Substitutions in a minibinder against an HPt domain-containing protein

The target is an HPt domain-containing protein from Roseivivax.

Target sequence: MIDTKRISELRAELGSECFAEVAALFMADLESALGTIDPARADAVAQFHLVKGLALNLGFRDFAQLCSRIEAKDASAEDINALNRLYSTSKDALVPYLRSGDEGA

Starting binder sequence: SKYFETLVSVYNLDKNYPWLPEFEKVFRGKTKQEAFEKAFKFIKEVREEYKKKGTNIKIEVAKGSDEKPEYEPLKSFAFLPKLFNQ

The predicted pose of the binder on its target:
């Protein structure tokens, strides 16, 4: 689902509070991008590529892989629905790393 | 280590030489977290400034200390506000 080893390493390096602020910023950007993405636009490939980059910053490995598969074909409304579901699952998996105190070094 | 540093490198992707930083800034703290916190506050300000201009930027972050002569990359943070502010 997510790259938990890399997320844990980054959280330890930044501290739990700072990591949470960084993650919140990237999640806000990713949510905004998901809300505006349109597979019918001429720049759809660029949109999926950007979304993939934001997902990689968060360690959302499976989400980024799905973005890559969508980039390789004609995107559909079903693909957007699948991304939104996977984002929700990825976000849920990240939640434990956003809490301070319990998971810090 | 007596101090830790966070280097912020800002690239303007809309210019002729987008692989060269437009500017760099160093932030110091007594801990890694303090140095990064100062840098992150600045990153948020830079992001807002370039968002208002509609300029595509890339921001890279690296860490250092008084004991290490070279900065070590701390994962790339790409901030591309232009694509979202239609």
């Amino acid at each position: 689902m997510i790259d938990t080893k890399r997320i844990s390493e980054l959280r330890a390096e930044l501290g739990s509070e700072c990591f949470a602020e960084v993650a919140a910023l990237f999640m806000a950007d990713l949510e905004s991008a998901l809300g505006t993405i349109d597979p019918a636009r001429a720049d759809a490939v660029a949109q999926f590529h950007l979304v993939k980059g934001l997902a990689l910053n968060l360690g959302f490995r499976d989400f980024a892989q799905l973005c890559s598969r969508i980039e390789a074909k004609d995107a559909s409304a079903e693909d957007i629905n699948a991304l939104n579901r996977l984002y929700s699952t990825s976000k849920d998996a990240l939640v434990p790393y956003l809490r301070s105190g319990d998971e810090g070094a | 280590s007596k101090y830790f540093e966070t280097l912020v490198s800002v690239y303007n992707l809309d210019k002729n030489y987008p692989w060269l930083p437009e500017f760099e800034k160093v932030f110091r703290g007594k801990t890694k977290q303090e140095a990064f916190e100062k840098a992150f506050k600045f990153i948020k300000e830079v992001r807002e400034e370039y968002k208002k201009k509609g300029t595509n930027i890339k921001i890279e972050v690296a860490k250092g200390s008084d004991e290490k002569p070279e900065y070590e990359p701390l994962k790339s943070f790409a901030f591309l506000p232009k694509l979202f502010n239609q």

All structures and binding outcomes here are computed predictions, not measurements.

1. Do the binder substitutions K63->I and F77->Y affect binding? Result: It seems so; predicted binding weakens sharply. Isoleucine cannot keep K63's salt bridge to target E13, and tyrosine adds a hydroxyl where F77 meets the nonpolar target residues V22 and F26. Either could hurt, but the variant has no reliable pose. The start remains the working design.

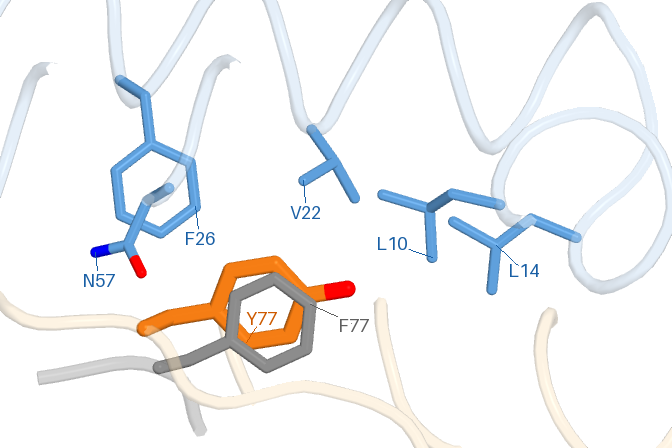
F77->Y, with the old side chain gray, the new one orange, and target L10, L14, V22, F26 and N57 blue. In every panel, a dashed line is a polar contact in that particular model; the description keeps to bonds found in a majority of the models.

2. Should we expect K32->R to boost binding? Result: No, expect a steep decline. Binder K32, in the first helix, only grazes target E13, and arginine keeps its charge. The contacts do not explain why this variant cannot be placed confidently.

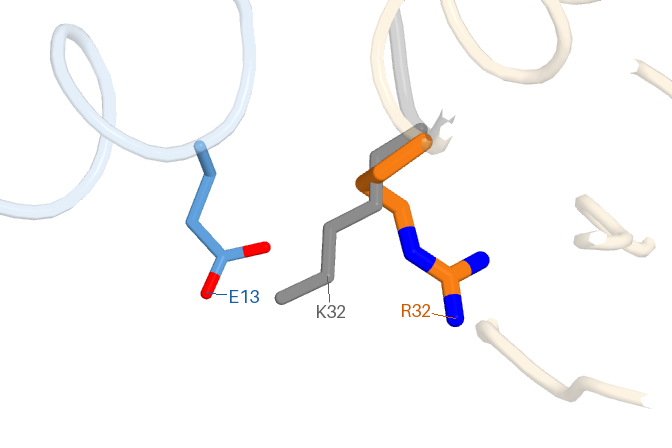
K32->R beside target E13.

3. Would L74->A make the binder better? Result: Probably not; it looks far worse, with no dependable pose. Binder L74, on the fourth strand, rests against target L10 and E13, and alanine is probably too short to fill that space.

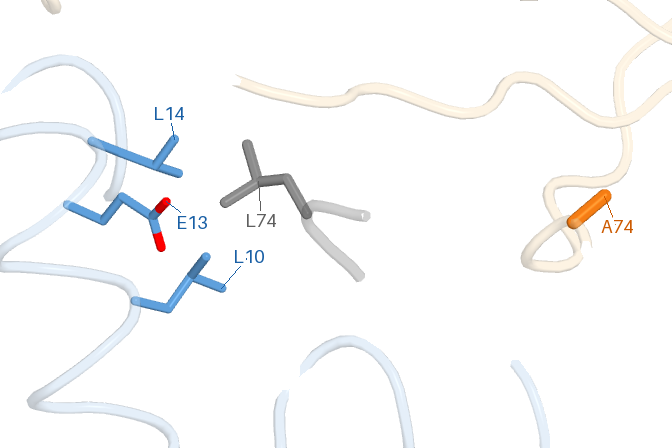
L74->A overlaid on the earlier pose, with target L10, E13 and L14.

4. Is Q33->D bad news for binding? Result: Yes, predicted binding suffers badly. Binder Q33, in the first helix, lies against target L14. No convincing complex emerges with aspartate, whose short, charged side chain may suit that nonpolar neighbor poorly.

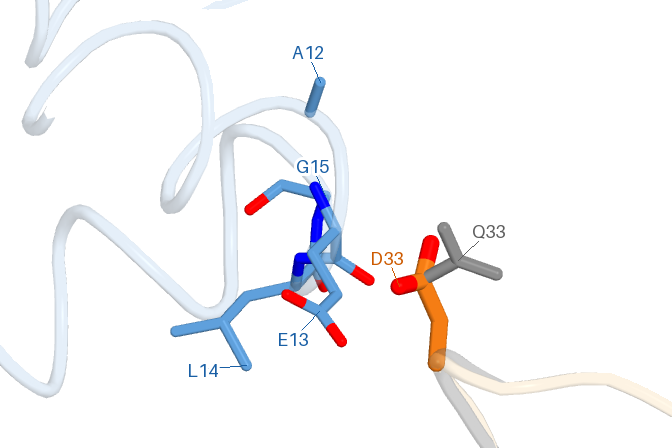
Q33->D overlaid on the earlier pose, with target A12 through G15.

5. What does Q33->M do to affinity? Result: Predicted affinity drops greatly, and the pose is uncertain. Methionine should suit target L14, so glutamine may supply something beyond packing, perhaps hydrogen bonding through its amide.

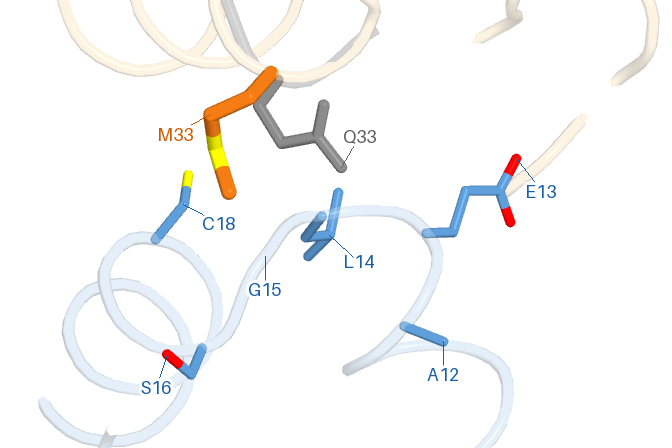
Q33->M overlaid on the earlier pose, near target E13, L14 and C18.

6. Do A78->E and L80->N affect binding? Result: It seems so; predicted binding improves. On the binder's fourth strand, A78 brushes target F26, L54 and N57, whereas E78 brushes target L50. In the following loop, N80 keeps leucine's contact with L50, while binder F77 loses target V22. These contacts do not explain the gain. Both substitutions enter the working design.

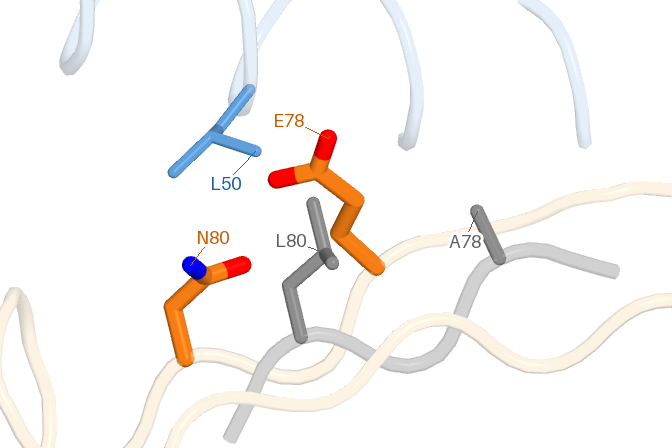
A78->E and L80->N beside target L50.

7. Should we expect F40->M and L83->F to boost binding? Result: No, expect a large decline. Binder F40 covers target E21, V22 and L25 from the first helix, and loop residue L83 meets target L50. Methionine's flexibility or phenylalanine's bulk could be responsible, but there is no trustworthy pose to inspect.

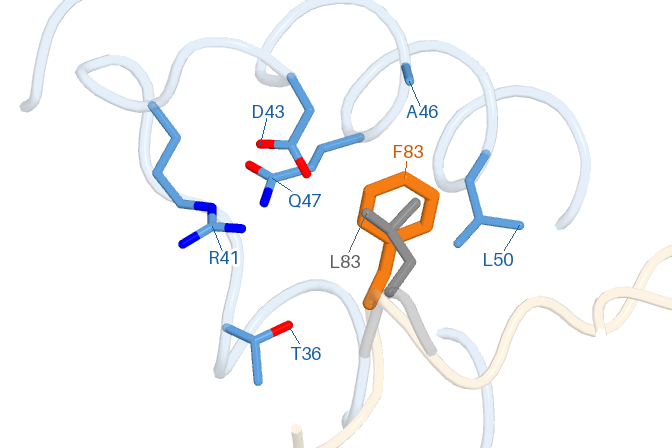
L83->F among target T36, A46, Q47 and L50.

8. Would E78->A and F79->E make the binder better? Result: Probably not; it looks much worse and has no settled pose. Beforehand, these strand residues only skim target L50 and D29, respectively. Glutamate at 79 might repel D29, though the substitutions' effects cannot be separated.

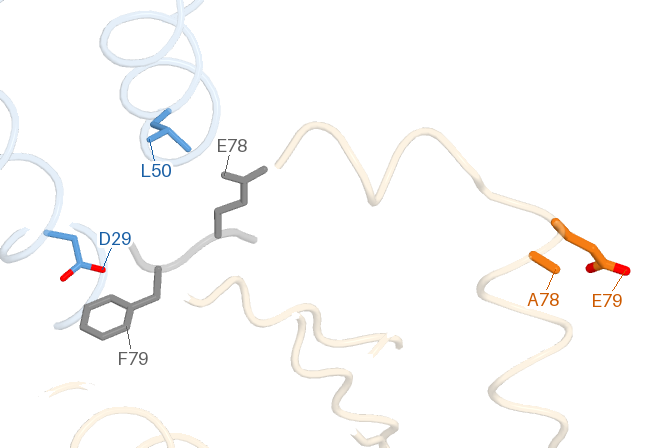
E78->A and F79->E overlaid on the earlier pose, with target D29 and L50.

9. Is K75->L bad news for binding? Result: No, predicted binding rises. On the fourth strand, lysine hardly reaches target L56 and N57, while leucine nestles against target L10, F26 and N57. This largely nonpolar patch probably prefers an uncharged, hydrophobic partner. Binder K32 also gains a salt bridge to target E13, and the backbone of binder L74 a hydrogen bond to target R6, although binder Q33 loses its bond to the E13 backbone. The working design takes L75.

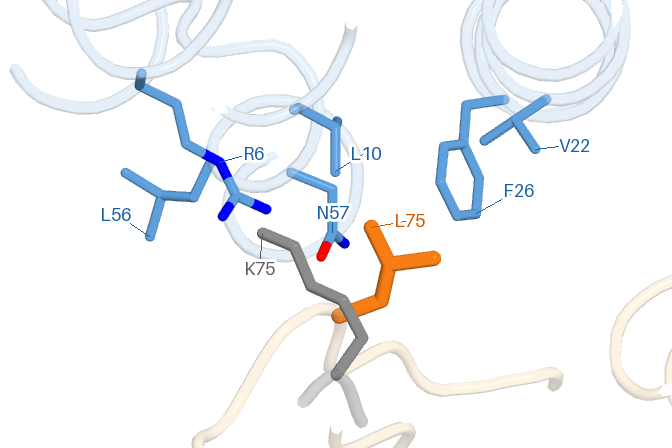
K75->L among target R6, L10, V22, F26 and N57.

10. What does Q33->D do to affinity in this working design? Result: Predicted affinity decreases. Glutamine's packing against target L14 gives way to glancing contacts with target L14, G15 and C18. The direction matches step 4, suggesting that aspartate lacks the reach or chemistry for this site.

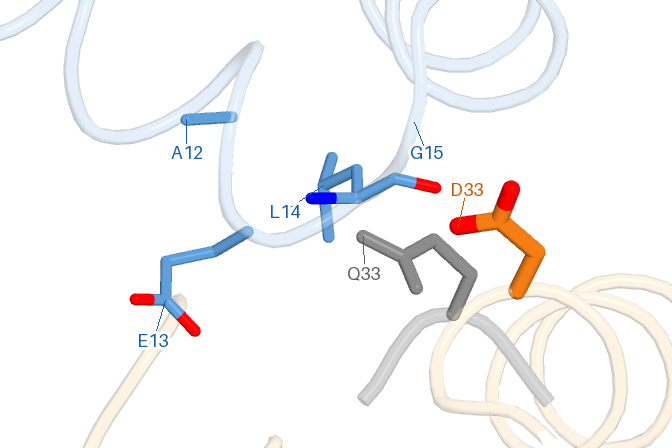
Q33->D beside target A12 through G15.

11. Do R47->K and E78->T affect binding? Result: Not noticeably, in the prediction. In the first helix, lysine keeps arginine's salt bridge to target D29 but loses its packing with target L25. Threonine settles against target L50, and binder Q86 gains a hydrogen bond to target R41. Gains and losses may cancel, and neither substitution is kept.

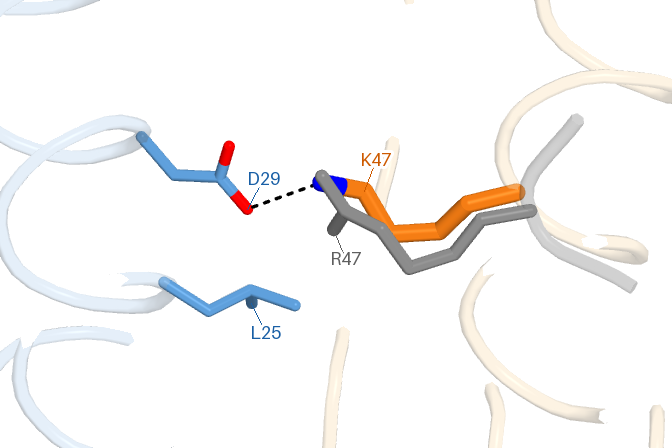
R47->K beside target L25 and D29.

12. Should we expect K32->V and R47->G to boost binding? Result: No, expect little change. Valine still touches target E13 without the salt bridge, and glycine gives up target L25 and D29. Among other shifts, binder K44 pairs with target E21, which may compensate. Both lost bridges appear dispensable, but the working design stays as it is.

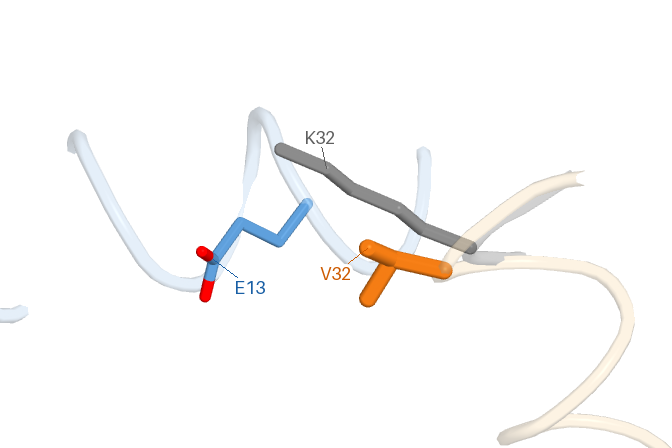
K32->V beside target E13.

13. Would F40->L and L83->N make the binder better? Result: Probably, yes; predicted binding improves. L40 keeps target E21 and V22 and trades L25 for C18, while N83 gives up leucine's contact with target Q47. Binder L75 now reaches target V22, binder K44 pairs with target E21, and binder Q33 regains the target E13 backbone. The smaller residue at 40 may let its neighbors settle, but this step isolates neither substitution. Both are carried forward.

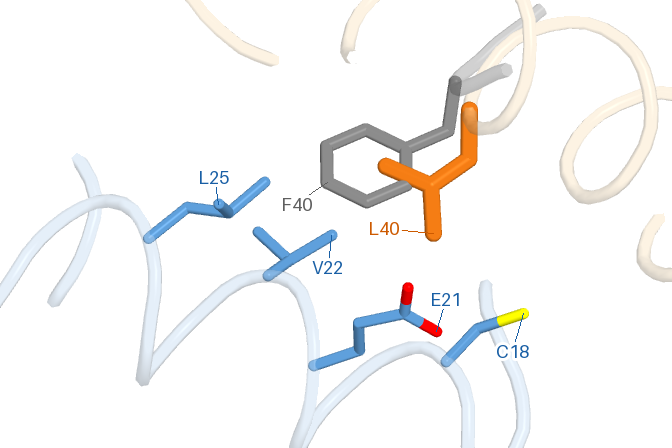
F40->L among target C18, E21, V22 and L25.

14. Is F84->W bad news for binding? Result: No, modelled binding strengthens. In the binder's last loop, phenylalanine contacts target A46, whereas tryptophan lies along target D29, S32 and A33. Its broader ring plausibly covers this helix surface better. W84 joins the working design.

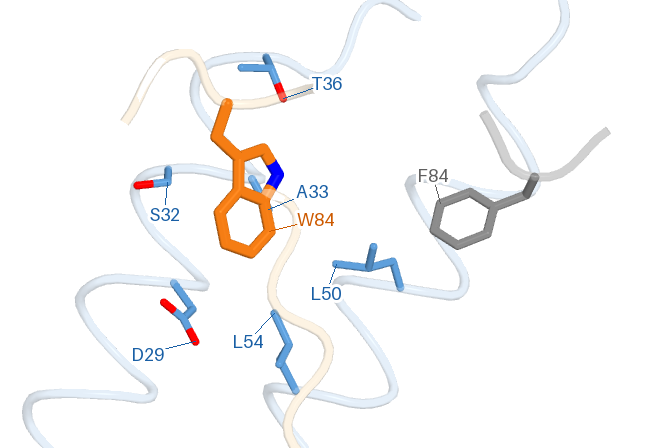
F84->W with the old binder overlaid on the new pose, near target D29, S32, A33 and T36.

15. What do K63->L and N80->Y do to affinity? Result: Predicted affinity decreases. On the third strand, leucine forfeits the salt bridge to target E13 and scarcely touches it. Tyrosine makes fuller contact with target L50, but binder L40 loses target C18. The missing charge pair is a plausible cause, though not an isolated one.

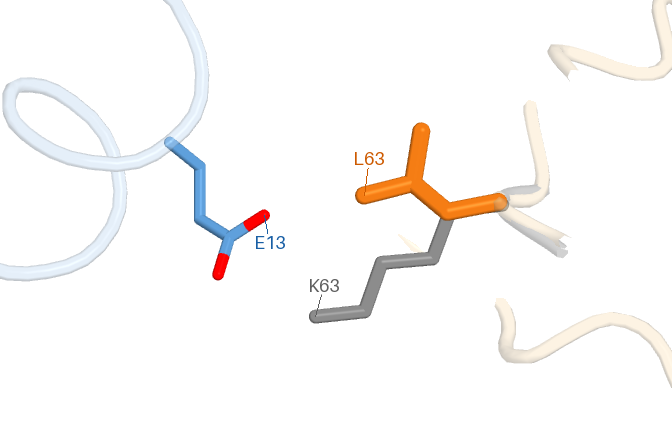
K63->L beside target E13.

16. Does S76->N affect binding? Result: It is not predicted to. Either residue hydrogen-bonds to target N57 through the backbone of the binder's fourth strand, which probably explains why the swap matters little. S76 stays.

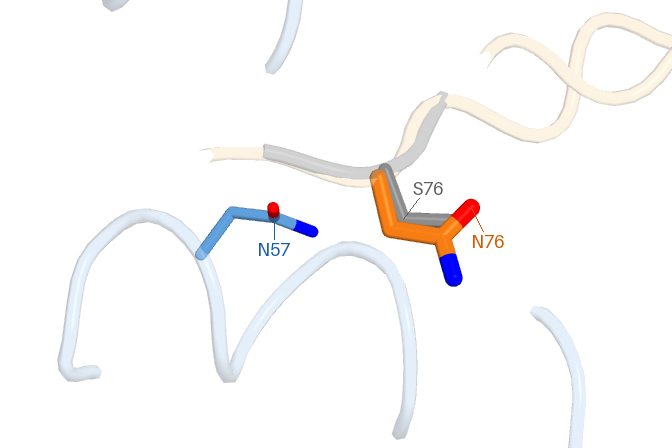
S76->N beside target N57.

17. Should we expect N83->L to boost binding? Result: No, expect a decline. Asparagine only grazes target T36, while leucine makes a backbone hydrogen bond to it and leans on target Q47. These added contacts do not explain the loss, but the reversal suggests that N83 contributes to the gain in step 13.

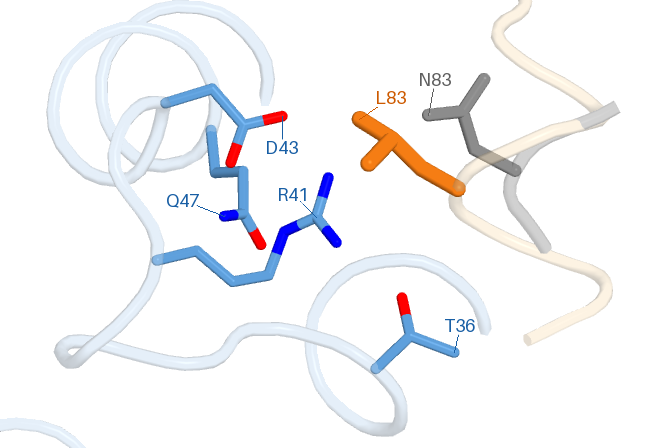
N83->L among target T36, R41, D43 and Q47.

18. Would K63->Y and E78->L make the binder better? Result: Probably not; it looks worse. Leucine preserves contact with target L50, but tyrosine loses the salt bridge to target E13. Binder Q33 also loses its hydrogen bonds to the target backbone, and binder L40 loses target C18. As in step 15, suspicion falls on removing the lysine.

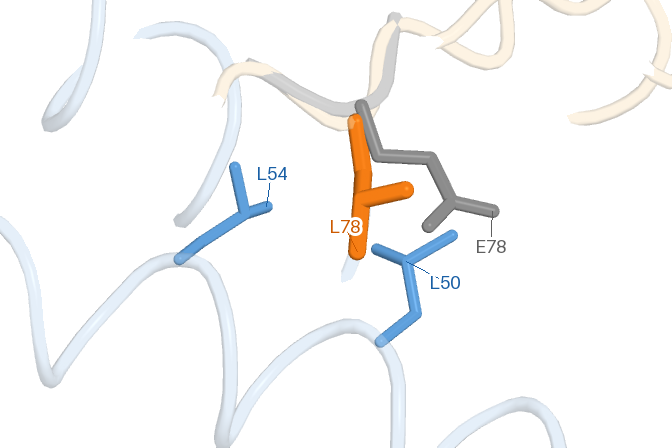
E78->L beside target L50 and L54.

The best design is the working design from step 14, predicted to bind far better than the start, with a confidently modelled interface. It carries F40->L, K75->L, A78->E, L80->N, L83->N and F84->W.

Final binder sequence: SKYFETLVSVYNLDKNYPWLPEFEKVFRGKTKQEAFEKALKFIKEVREEYKKKGTNIKIEVAKGSDEKPEYEPLLSFEFNPKNWNQ

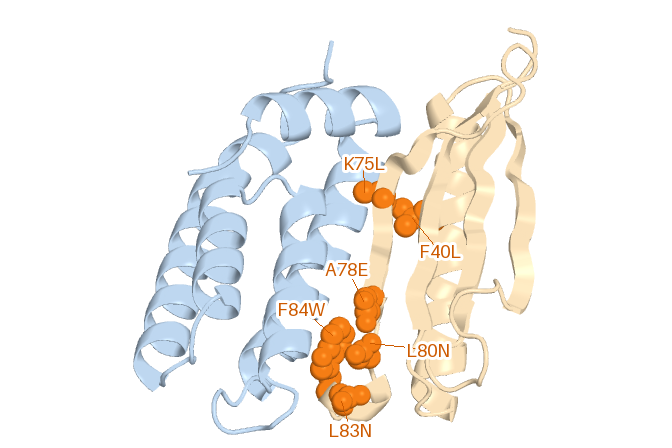
The final complex, with the target pale blue, the binder pale orange, and side chains that differ from the start as orange spheres.

The predictions favor a hydrophobic center, with binder F36, L40, L74, L75 and F77 covering target L10, L14, C18, V22, L25 and F26. Single substitutions support leucine over alanine at 74 and over lysine at 75, as well as tryptophan at 84, against target D29, S32 and A33.

Around that center, they favor glutamine at binder position 33, hydrogen-bonding to the backbone of target A12 and E13, and asparagine over leucine at binder position 83. Binder K63 opposite target E13 also looks worth keeping: every variant lacking it fares worse, although each carries a second substitution. Binder positions 32, 47, 76 and 78 tolerate some changes.

The predictions disfavor aspartate or methionine at 33 and arginine at 32. Paired substitutions also cast doubt on methionine at 40, tyrosine at 77, glutamate at 79 and phenylalanine at 83.